An arginine stands on a strand at one side of this binding site, beside a patch of leucines and a phenylalanine. The target is a YolD-like family protein from Paenibacillus, possibly just one domain of it.

Target sequence: MTADLNLKYYDLPNYDEFALQELGESLEAAASSKRPTTLMVFKIGEVTGVIEKMDATTRKIHLQTEEQGLFKIPFLEIWSVEDPAS

Starting minibinder, 94 residues: QDKAQEAMIAAAEALSPGNKKEFMSGIIRLAMYVANRDYLEERLKIYKRLAKSGDKEDKRMVKILEEKLRKVRIRIKEKERMLAEQLKRMLAQQ

This is the structural model for those sequences.
């Protein structure tokens, strides 16, 4: 039974240590590859582009897409990183 | 709150490009843990307010968030110490 209030609207995943480490490894690998990567992003859905930067100060990645421009995506809003082979 | 992270980022400008890249990878990982801590703190405040009405699920969430927050704070301190030591070693080698 989920009680929904406006204040729960930011209910992102509660990453545990293992999940957060896996996300970091996946993002770093994708950024190093310099190849298009597909991310599942909170409220946006699937978005594909090249990770040009991971910015510790703003806590965002910079995803350069071919047709939709640059997205600056908070780390915790990235719910999954799709492997290029899929 | 991010004083250690900011100080290390500034000091990392003195590193060689290769060492800076390696060090900044660790800084990115620390920033992810810090973002998670800040998110948990925000959610904890919300659920503490909601739990005042007596909802059992909200009270359970408060306990879960408090435990996760204690763990991530410990991990952040550990990573800050490790990165500061790494930075010191890299600078000494240059």

All structures and outcomes here are model predictions, plausible but never measured. The binder lays its second helix across the site. Each design is made from, and compared with, the running best, initially the starting minibinder. Residues are the binder's unless marked as the target's.

Problem: Is Ala31Trp/Tyr47His predicted to be favourable for binding?

Solution: No, highly unfavourable. On the second helix, Ala31 rests against target Ala56 and Tyr47 against target Lys8. The mutant cannot be placed reliably. Tryptophan may be too bulky, but the two effects cannot be separated.

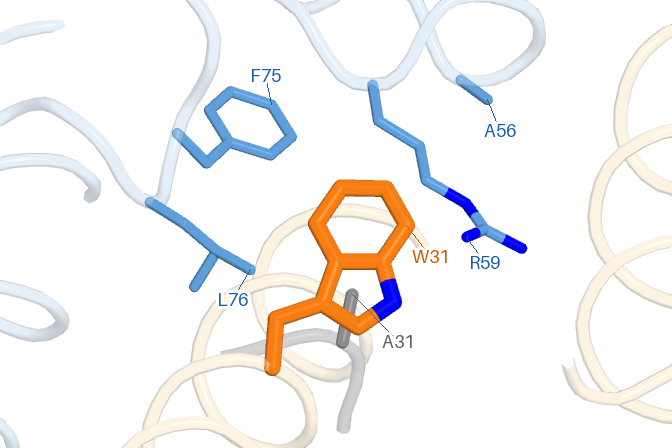
Ala31Trp near target Ala56, Arg59 and Phe75, with the old side chain gray, the new one orange and target residues blue. Each close-up shows one of several predicted models, with close polar atoms joined by dashes; the description keeps to bonds found in a majority of the models.

Problem: True or false: Ala31Tyr strengthens predicted binding.

Solution: False; it gets far weaker. Again no dependable complex emerges. This mutation stands alone, suggesting that the space against target Ala56 cannot take a ring.

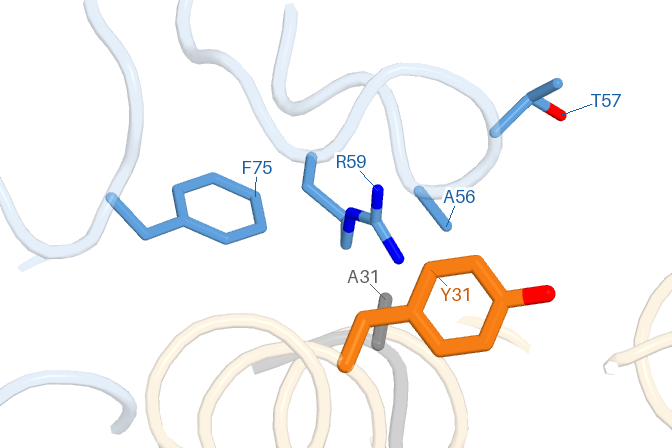
Ala31Tyr near target Ala56, Thr57, Arg59 and Phe75.

Problem: Does Ile27Phe improve or worsen modelled binding?

Solution: It worsens it greatly. Ile27, on the second helix, only grazes target Ala56, yet phenylalanine leaves the binder's placement uncertain. So faint a contact does not explain the loss.

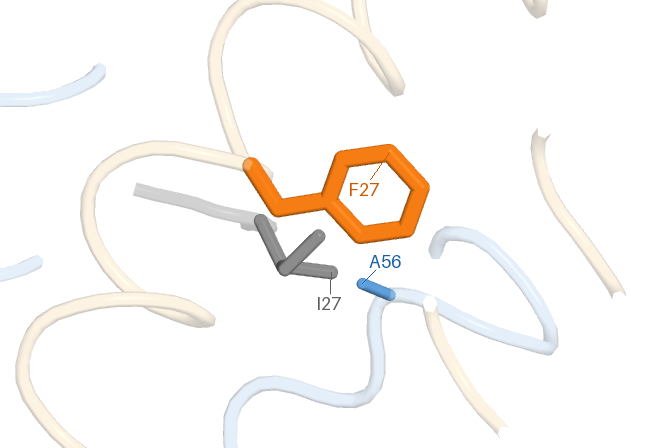
Ile27Phe beside target Ala56.

Problem: Is the Ala35Ile/Asp38Gln variant expected to hold the target more tightly?

Solution: Seemingly not; its grip loosens drastically. Midway along the second helix, Ala35 meets target Leu76 and Asp38 forms a salt bridge with target Arg59. The mutant has no trustworthy binding arrangement. Added bulk, lost charge or both could be responsible.

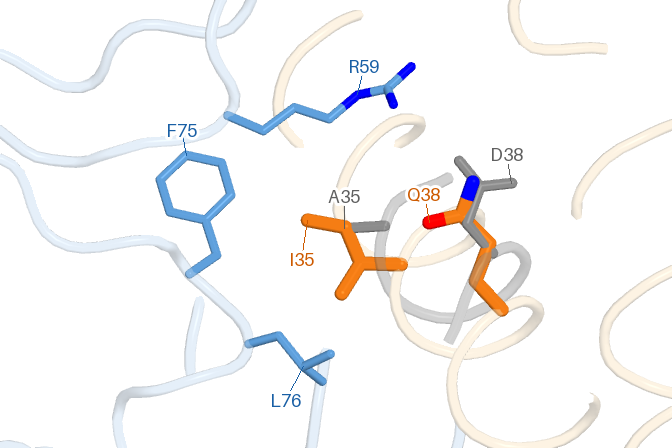
Ala35Ile/Asp38Gln near target Arg59, Phe75 and Leu76.

Problem: Is Arg29Leu good or bad news for predicted binding?

Solution: Good news: it rises. On the second helix, Arg29 lies against target Gly24 and Glu25 and pairs with target Glu28. Leucine leans on target Gln21 instead, and Asp2 loses its salt bridge to target Arg59. A compact, helix-friendly side chain may suit this target helix better than a long, flexible one. This becomes the running best.

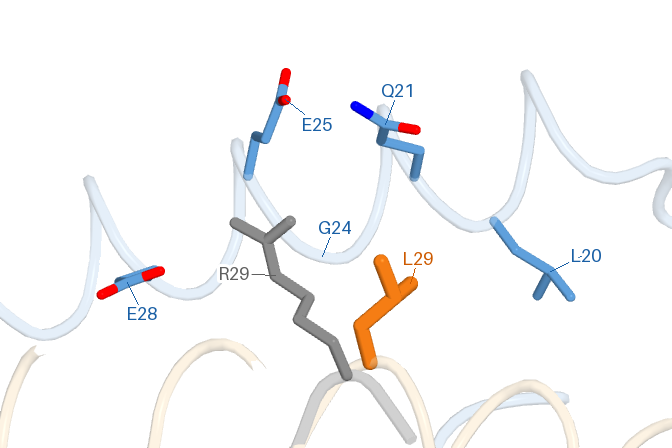
Arg29Leu near target Gln21, Gly24, Glu25 and Glu28.

Problem: What happens to modelled binding with Ile46Tyr?

Solution: It weakens. Late in the second helix, Ile46 nestles against target Leu7, whereas tyrosine finds no lasting partner. Tyr39 gains contact with target Tyr9, but Arg43, Tyr47 and Arg49 lose their links to target Asp11, Lys8 and Asp4, respectively. The ring probably unsettles this whole end.

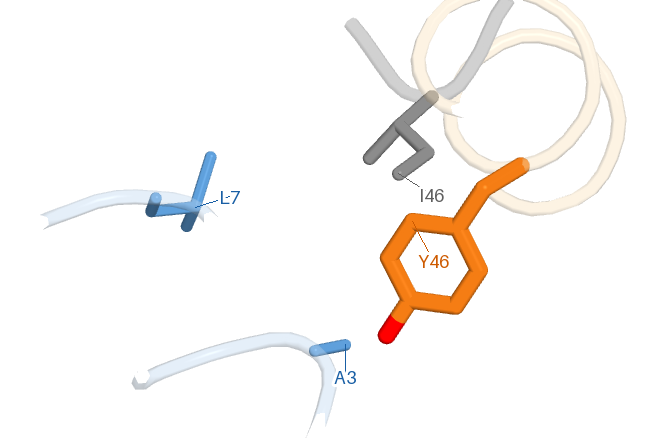
Ile46Tyr near target Ala3 and Leu7.

Problem: Is Gln1Asn/Ile28Phe a favourable change for predicted binding?

Solution: No, unfavourable. The terminal Gln1 brushes target Thr57, and asparagine lets go. On the second helix, Ile28 sits against target Met54, Ala56 and Phe75; phenylalanine keeps only the first two, and Met32 loses target Leu20. Poorer hydrophobic fit is plausible, though neither mutation is tested alone.

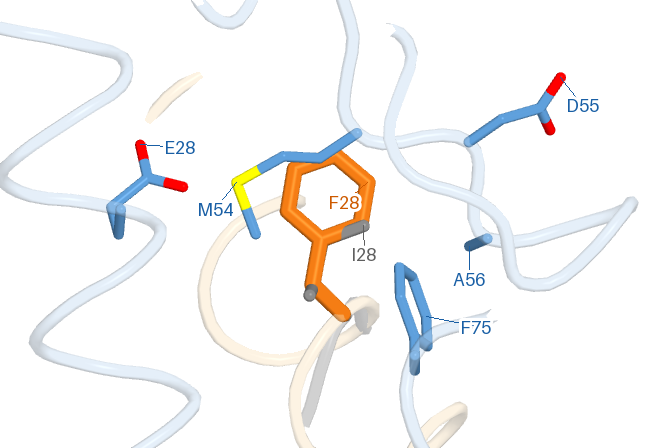
Ile28Phe near target Met54, Ala56 and Phe75.

Problem: True or false: Ile27Tyr strengthens modelled binding.

Solution: False; it gets much weaker. Tyrosine presses on target Ala56, which isoleucine only skims. Since phenylalanine also fares badly, a ring here may interfere with how the helix seats.

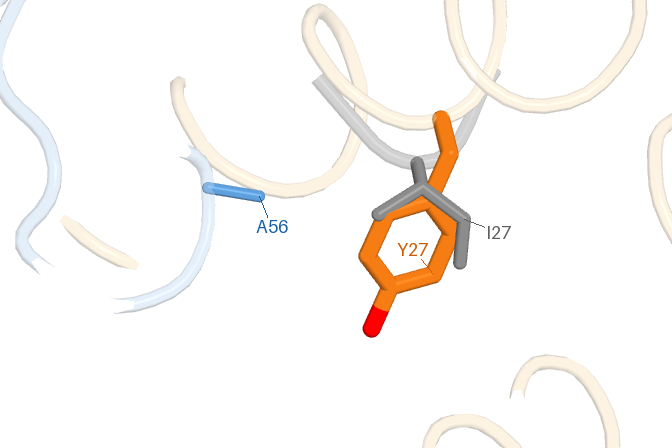
Ile27Tyr beside target Ala56.

Problem: Does Ala35Met improve or worsen predicted binding?

Solution: It worsens it. Methionine keeps target Leu76 and adds target Arg59, Pro74 and Phe75. However, Ala31 moves from target Ala56 to target Arg59 and Phe75, while Met32 trades target Leu20 for target Leu76. The longer side chain apparently displaces the helix.

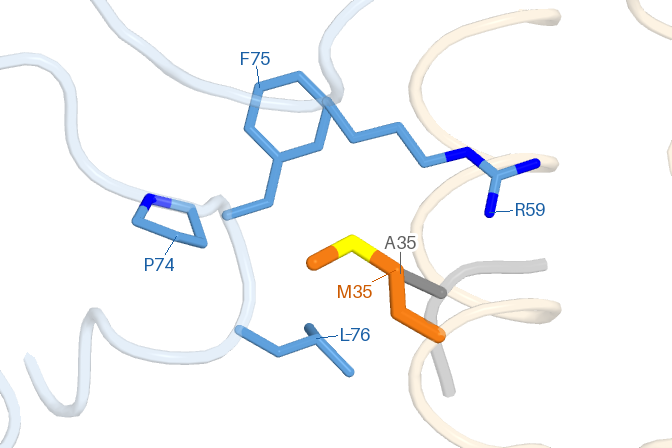
Ala35Met near target Arg59, Pro74, Phe75 and Leu76.

Problem: Is the Asp38Glu variant expected to grip more tightly?

Solution: Seemingly not; its grip stays similar. Either acid pairs with target Arg59. Asp2 regains its bridge to that arginine and the like-charged Arg37 moves clear, but Tyr39 loses target Leu76. Length seems to matter little here, and the running best keeps aspartate.

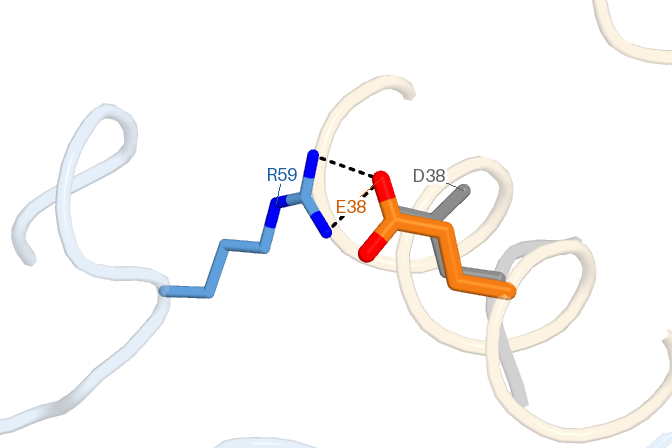
Asp38Glu beside target Arg59.

Problem: Is Arg49Lys good or bad news for modelled binding?

Solution: Bad news: it suffers. Late in the second helix, Arg49 forms a salt bridge with target Asp4. Lysine fails to sustain it, and Tyr39 loses target Leu76. Arginine's longer reach and forked tip probably matter beyond its charge.

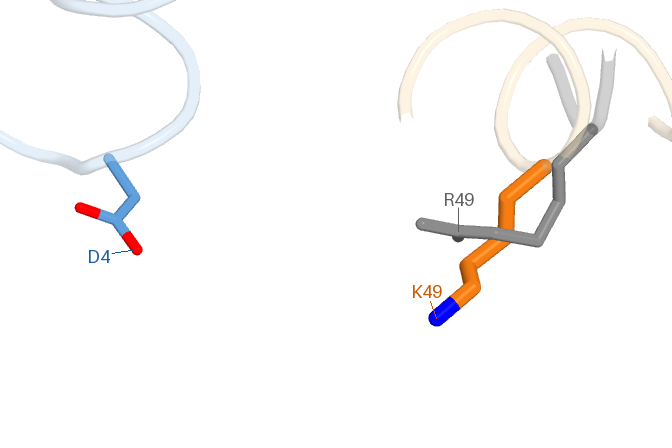
Arg49Lys beside target Asp4.

Problem: What happens to predicted binding with Ile9Tyr?

Solution: It weakens sharply. On the first helix, Ile9 lightly touches target Ala56 and Thr57. Tyrosine grazes only the alanine, and Met32 loses target Leu20. These small shifts hardly explain the drop; the ring may disturb the binder's own packing.

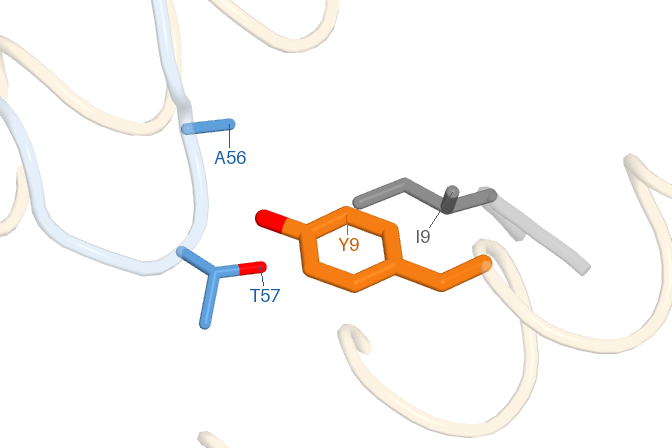
Ile9Tyr near target Ala56 and Thr57.

Problem: Is Gln1Leu/Leu50Arg predicted to favour binding?

Solution: No, it is unfavourable. Leu1 brushes target Thr57, as glutamine does, and also target Arg59. On the second helix, Leu50 lies against target Lys8, but arginine makes no stable contact. Tyr47 and Asp58 also lose that lysine, and Arg49 loses target Asp4. Repulsion between positive charges is a possible cause, though it is not isolated.

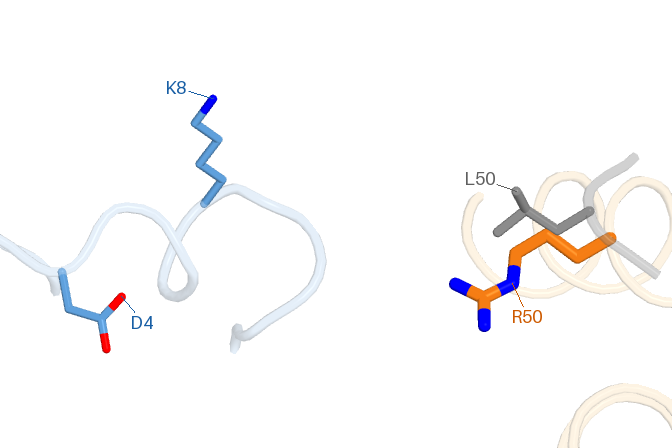
Leu50Arg near target Asp4 and Lys8.

Problem: True or false: Ala35Phe/Arg49Lys strengthens predicted binding.

Solution: False; it gets far weaker. The parent's contacts with target Leu76 and Asp4 give way to a complex too uncertain to interpret. Arg49Lys alone costs less, so crowding at position 35 probably adds to the damage.

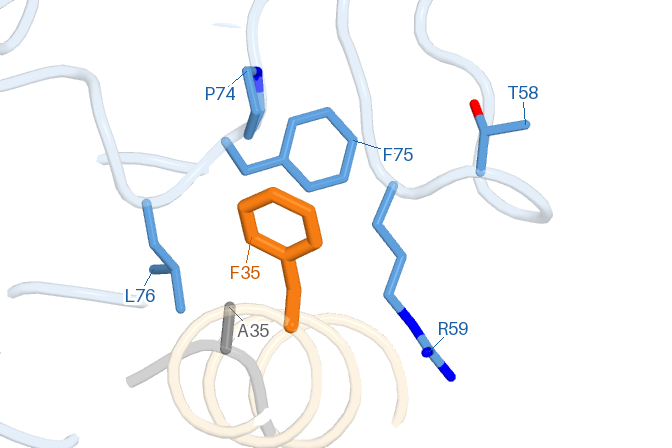
Ala35Phe near target Arg59, Pro74, Phe75 and Leu76.

Problem: Does Met32Ile improve or worsen modelled binding?

Solution: It improves it. At the heart of the second helix, Met32 touches target Leu20, Leu23, Gly24 and Phe75. Isoleucine retains target Leu20 and Phe75. Despite touching less, the stiffer, branched side chain may fit this hydrophobic patch more snugly. It joins the running best.

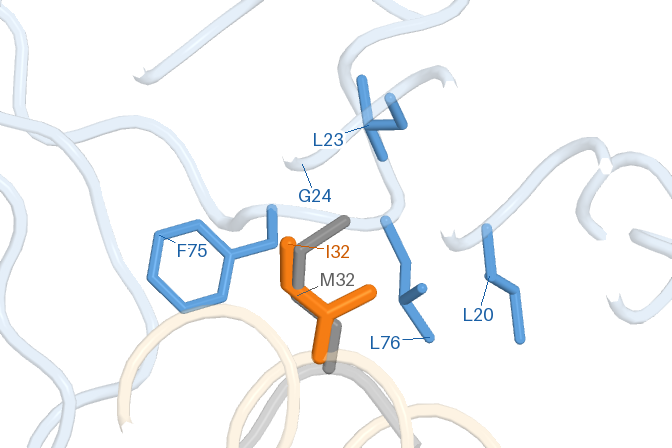
Met32Ile near target Leu20, Leu23, Gly24 and Phe75.

Problem: Is the Glu6Pro/Ala31Val variant expected to hold on more tightly?

Solution: Seemingly not; its grip loosens. Neither residue at position 6 holds a steady target contact. Val31 keeps target Ala56 and adds target Arg59 and Phe75, while Gln5 loses its hydrogen bond to the backbone of target Ala56. Proline may distort the first helix, or valine may crowd the interface.

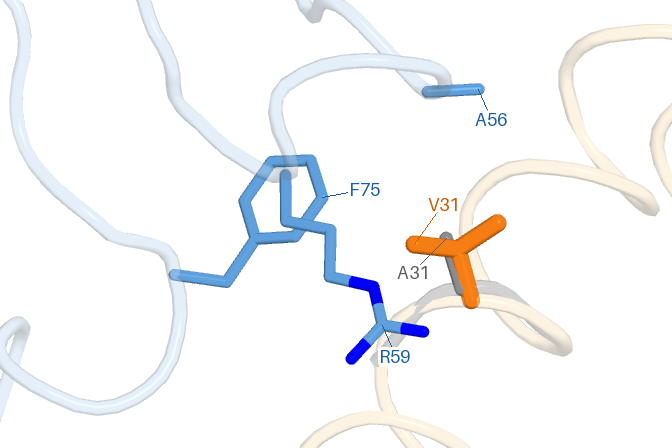
Ala31Val near target Ala56, Arg59 and Phe75.

Problem: Is Tyr33Phe good or bad news for predicted binding?

Solution: Good news: it rises. On the second helix, Tyr33 rests on target Leu20. Phenylalanine also reaches target Glu17 and Gln21, and Lys79 gains a hydrogen bond to that glutamine. Shedding the hydroxyl may let the ring settle closer. The running best takes this mutation.

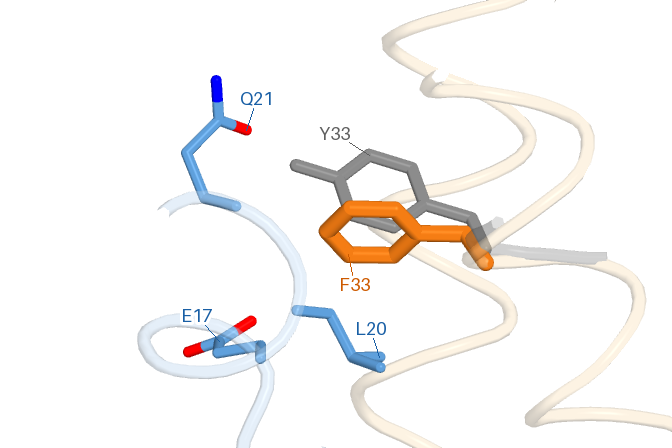
Tyr33Phe near target Glu17, Leu20 and Gln21.

Problem: What happens to modelled binding with Val34Asn/Arg75Ser?

Solution: It improves. Position 34, on the second helix, only skims target Arg59 either way. On the third helix, Ser75 replaces arginine's packing and salt bridge to target Glu17 with a hydrogen bond. Glu6 gains packing and a hydrogen bond with target Thr57, while Phe33 loses target Gln21 and Arg43 its backbone bond to target Leu7. The binder may reseat slightly, but neither mutation can take sole credit. Both enter the running best.

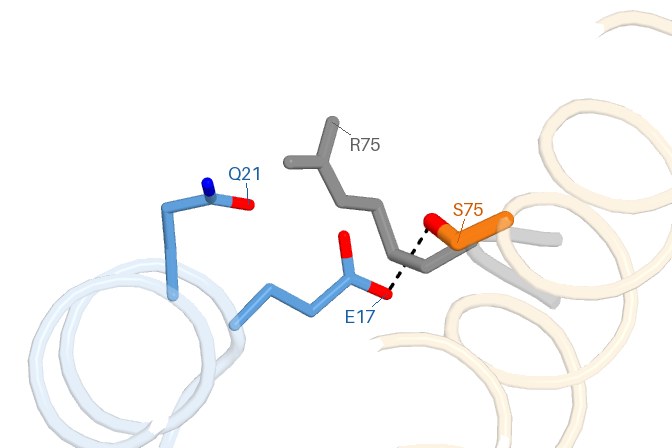
Arg75Ser near target Glu17 and Gln21.

The overall best design is Arg29Leu/Met32Ile/Tyr33Phe/Val34Asn/Arg75Ser. It is predicted to bind far better than the start, with a confidently modelled interface.

Final sequence: QDKAQEAMIAAAEALSPGNKKEFMSGIILLAIFNANRDYLEERLKIYKRLAKSGDKEDKRMVKILEEKLRKVRISIKEKERMLAEQLKRMLAQQ

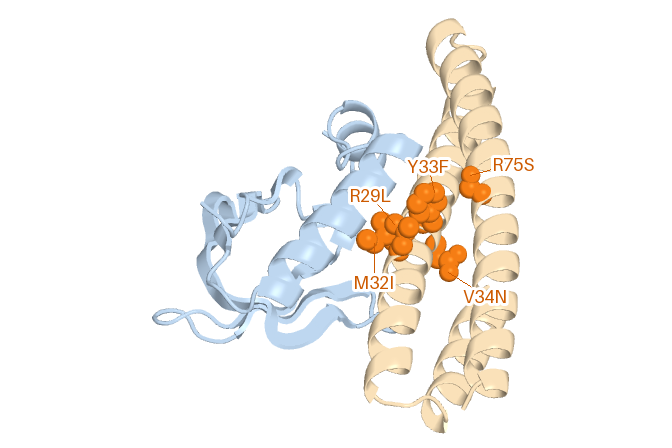
The final complex, with the target pale blue, the binder pale orange and the mutated side chains as orange spheres.

For this target, the predictions favour a well-fitted hydrophobic centre on the second helix. Ile28 and Ile32 cover target Met54, Phe75, Leu20 and Leu23 between them, with Leu29 against target Gln21 and Phe33 against target Leu20. Alanine is preferred at positions 31 and 35, facing target Ala56 and Leu76.

Towards the edges, they favour either acid at position 38 for target Arg59, arginine at 49 for target Asp4, and Ile46 and Leu50 against target Leu7 and Lys8. Ser75 beside target Glu17 is supported only together with Asn34.

They discourage aromatic rings at positions 9, 27, 31 and 46, extra bulk at 35, lysine at 49 and, less certainly, phenylalanine at 28 or arginine at 50. In these models, fit appears to matter more than touching additional target residues.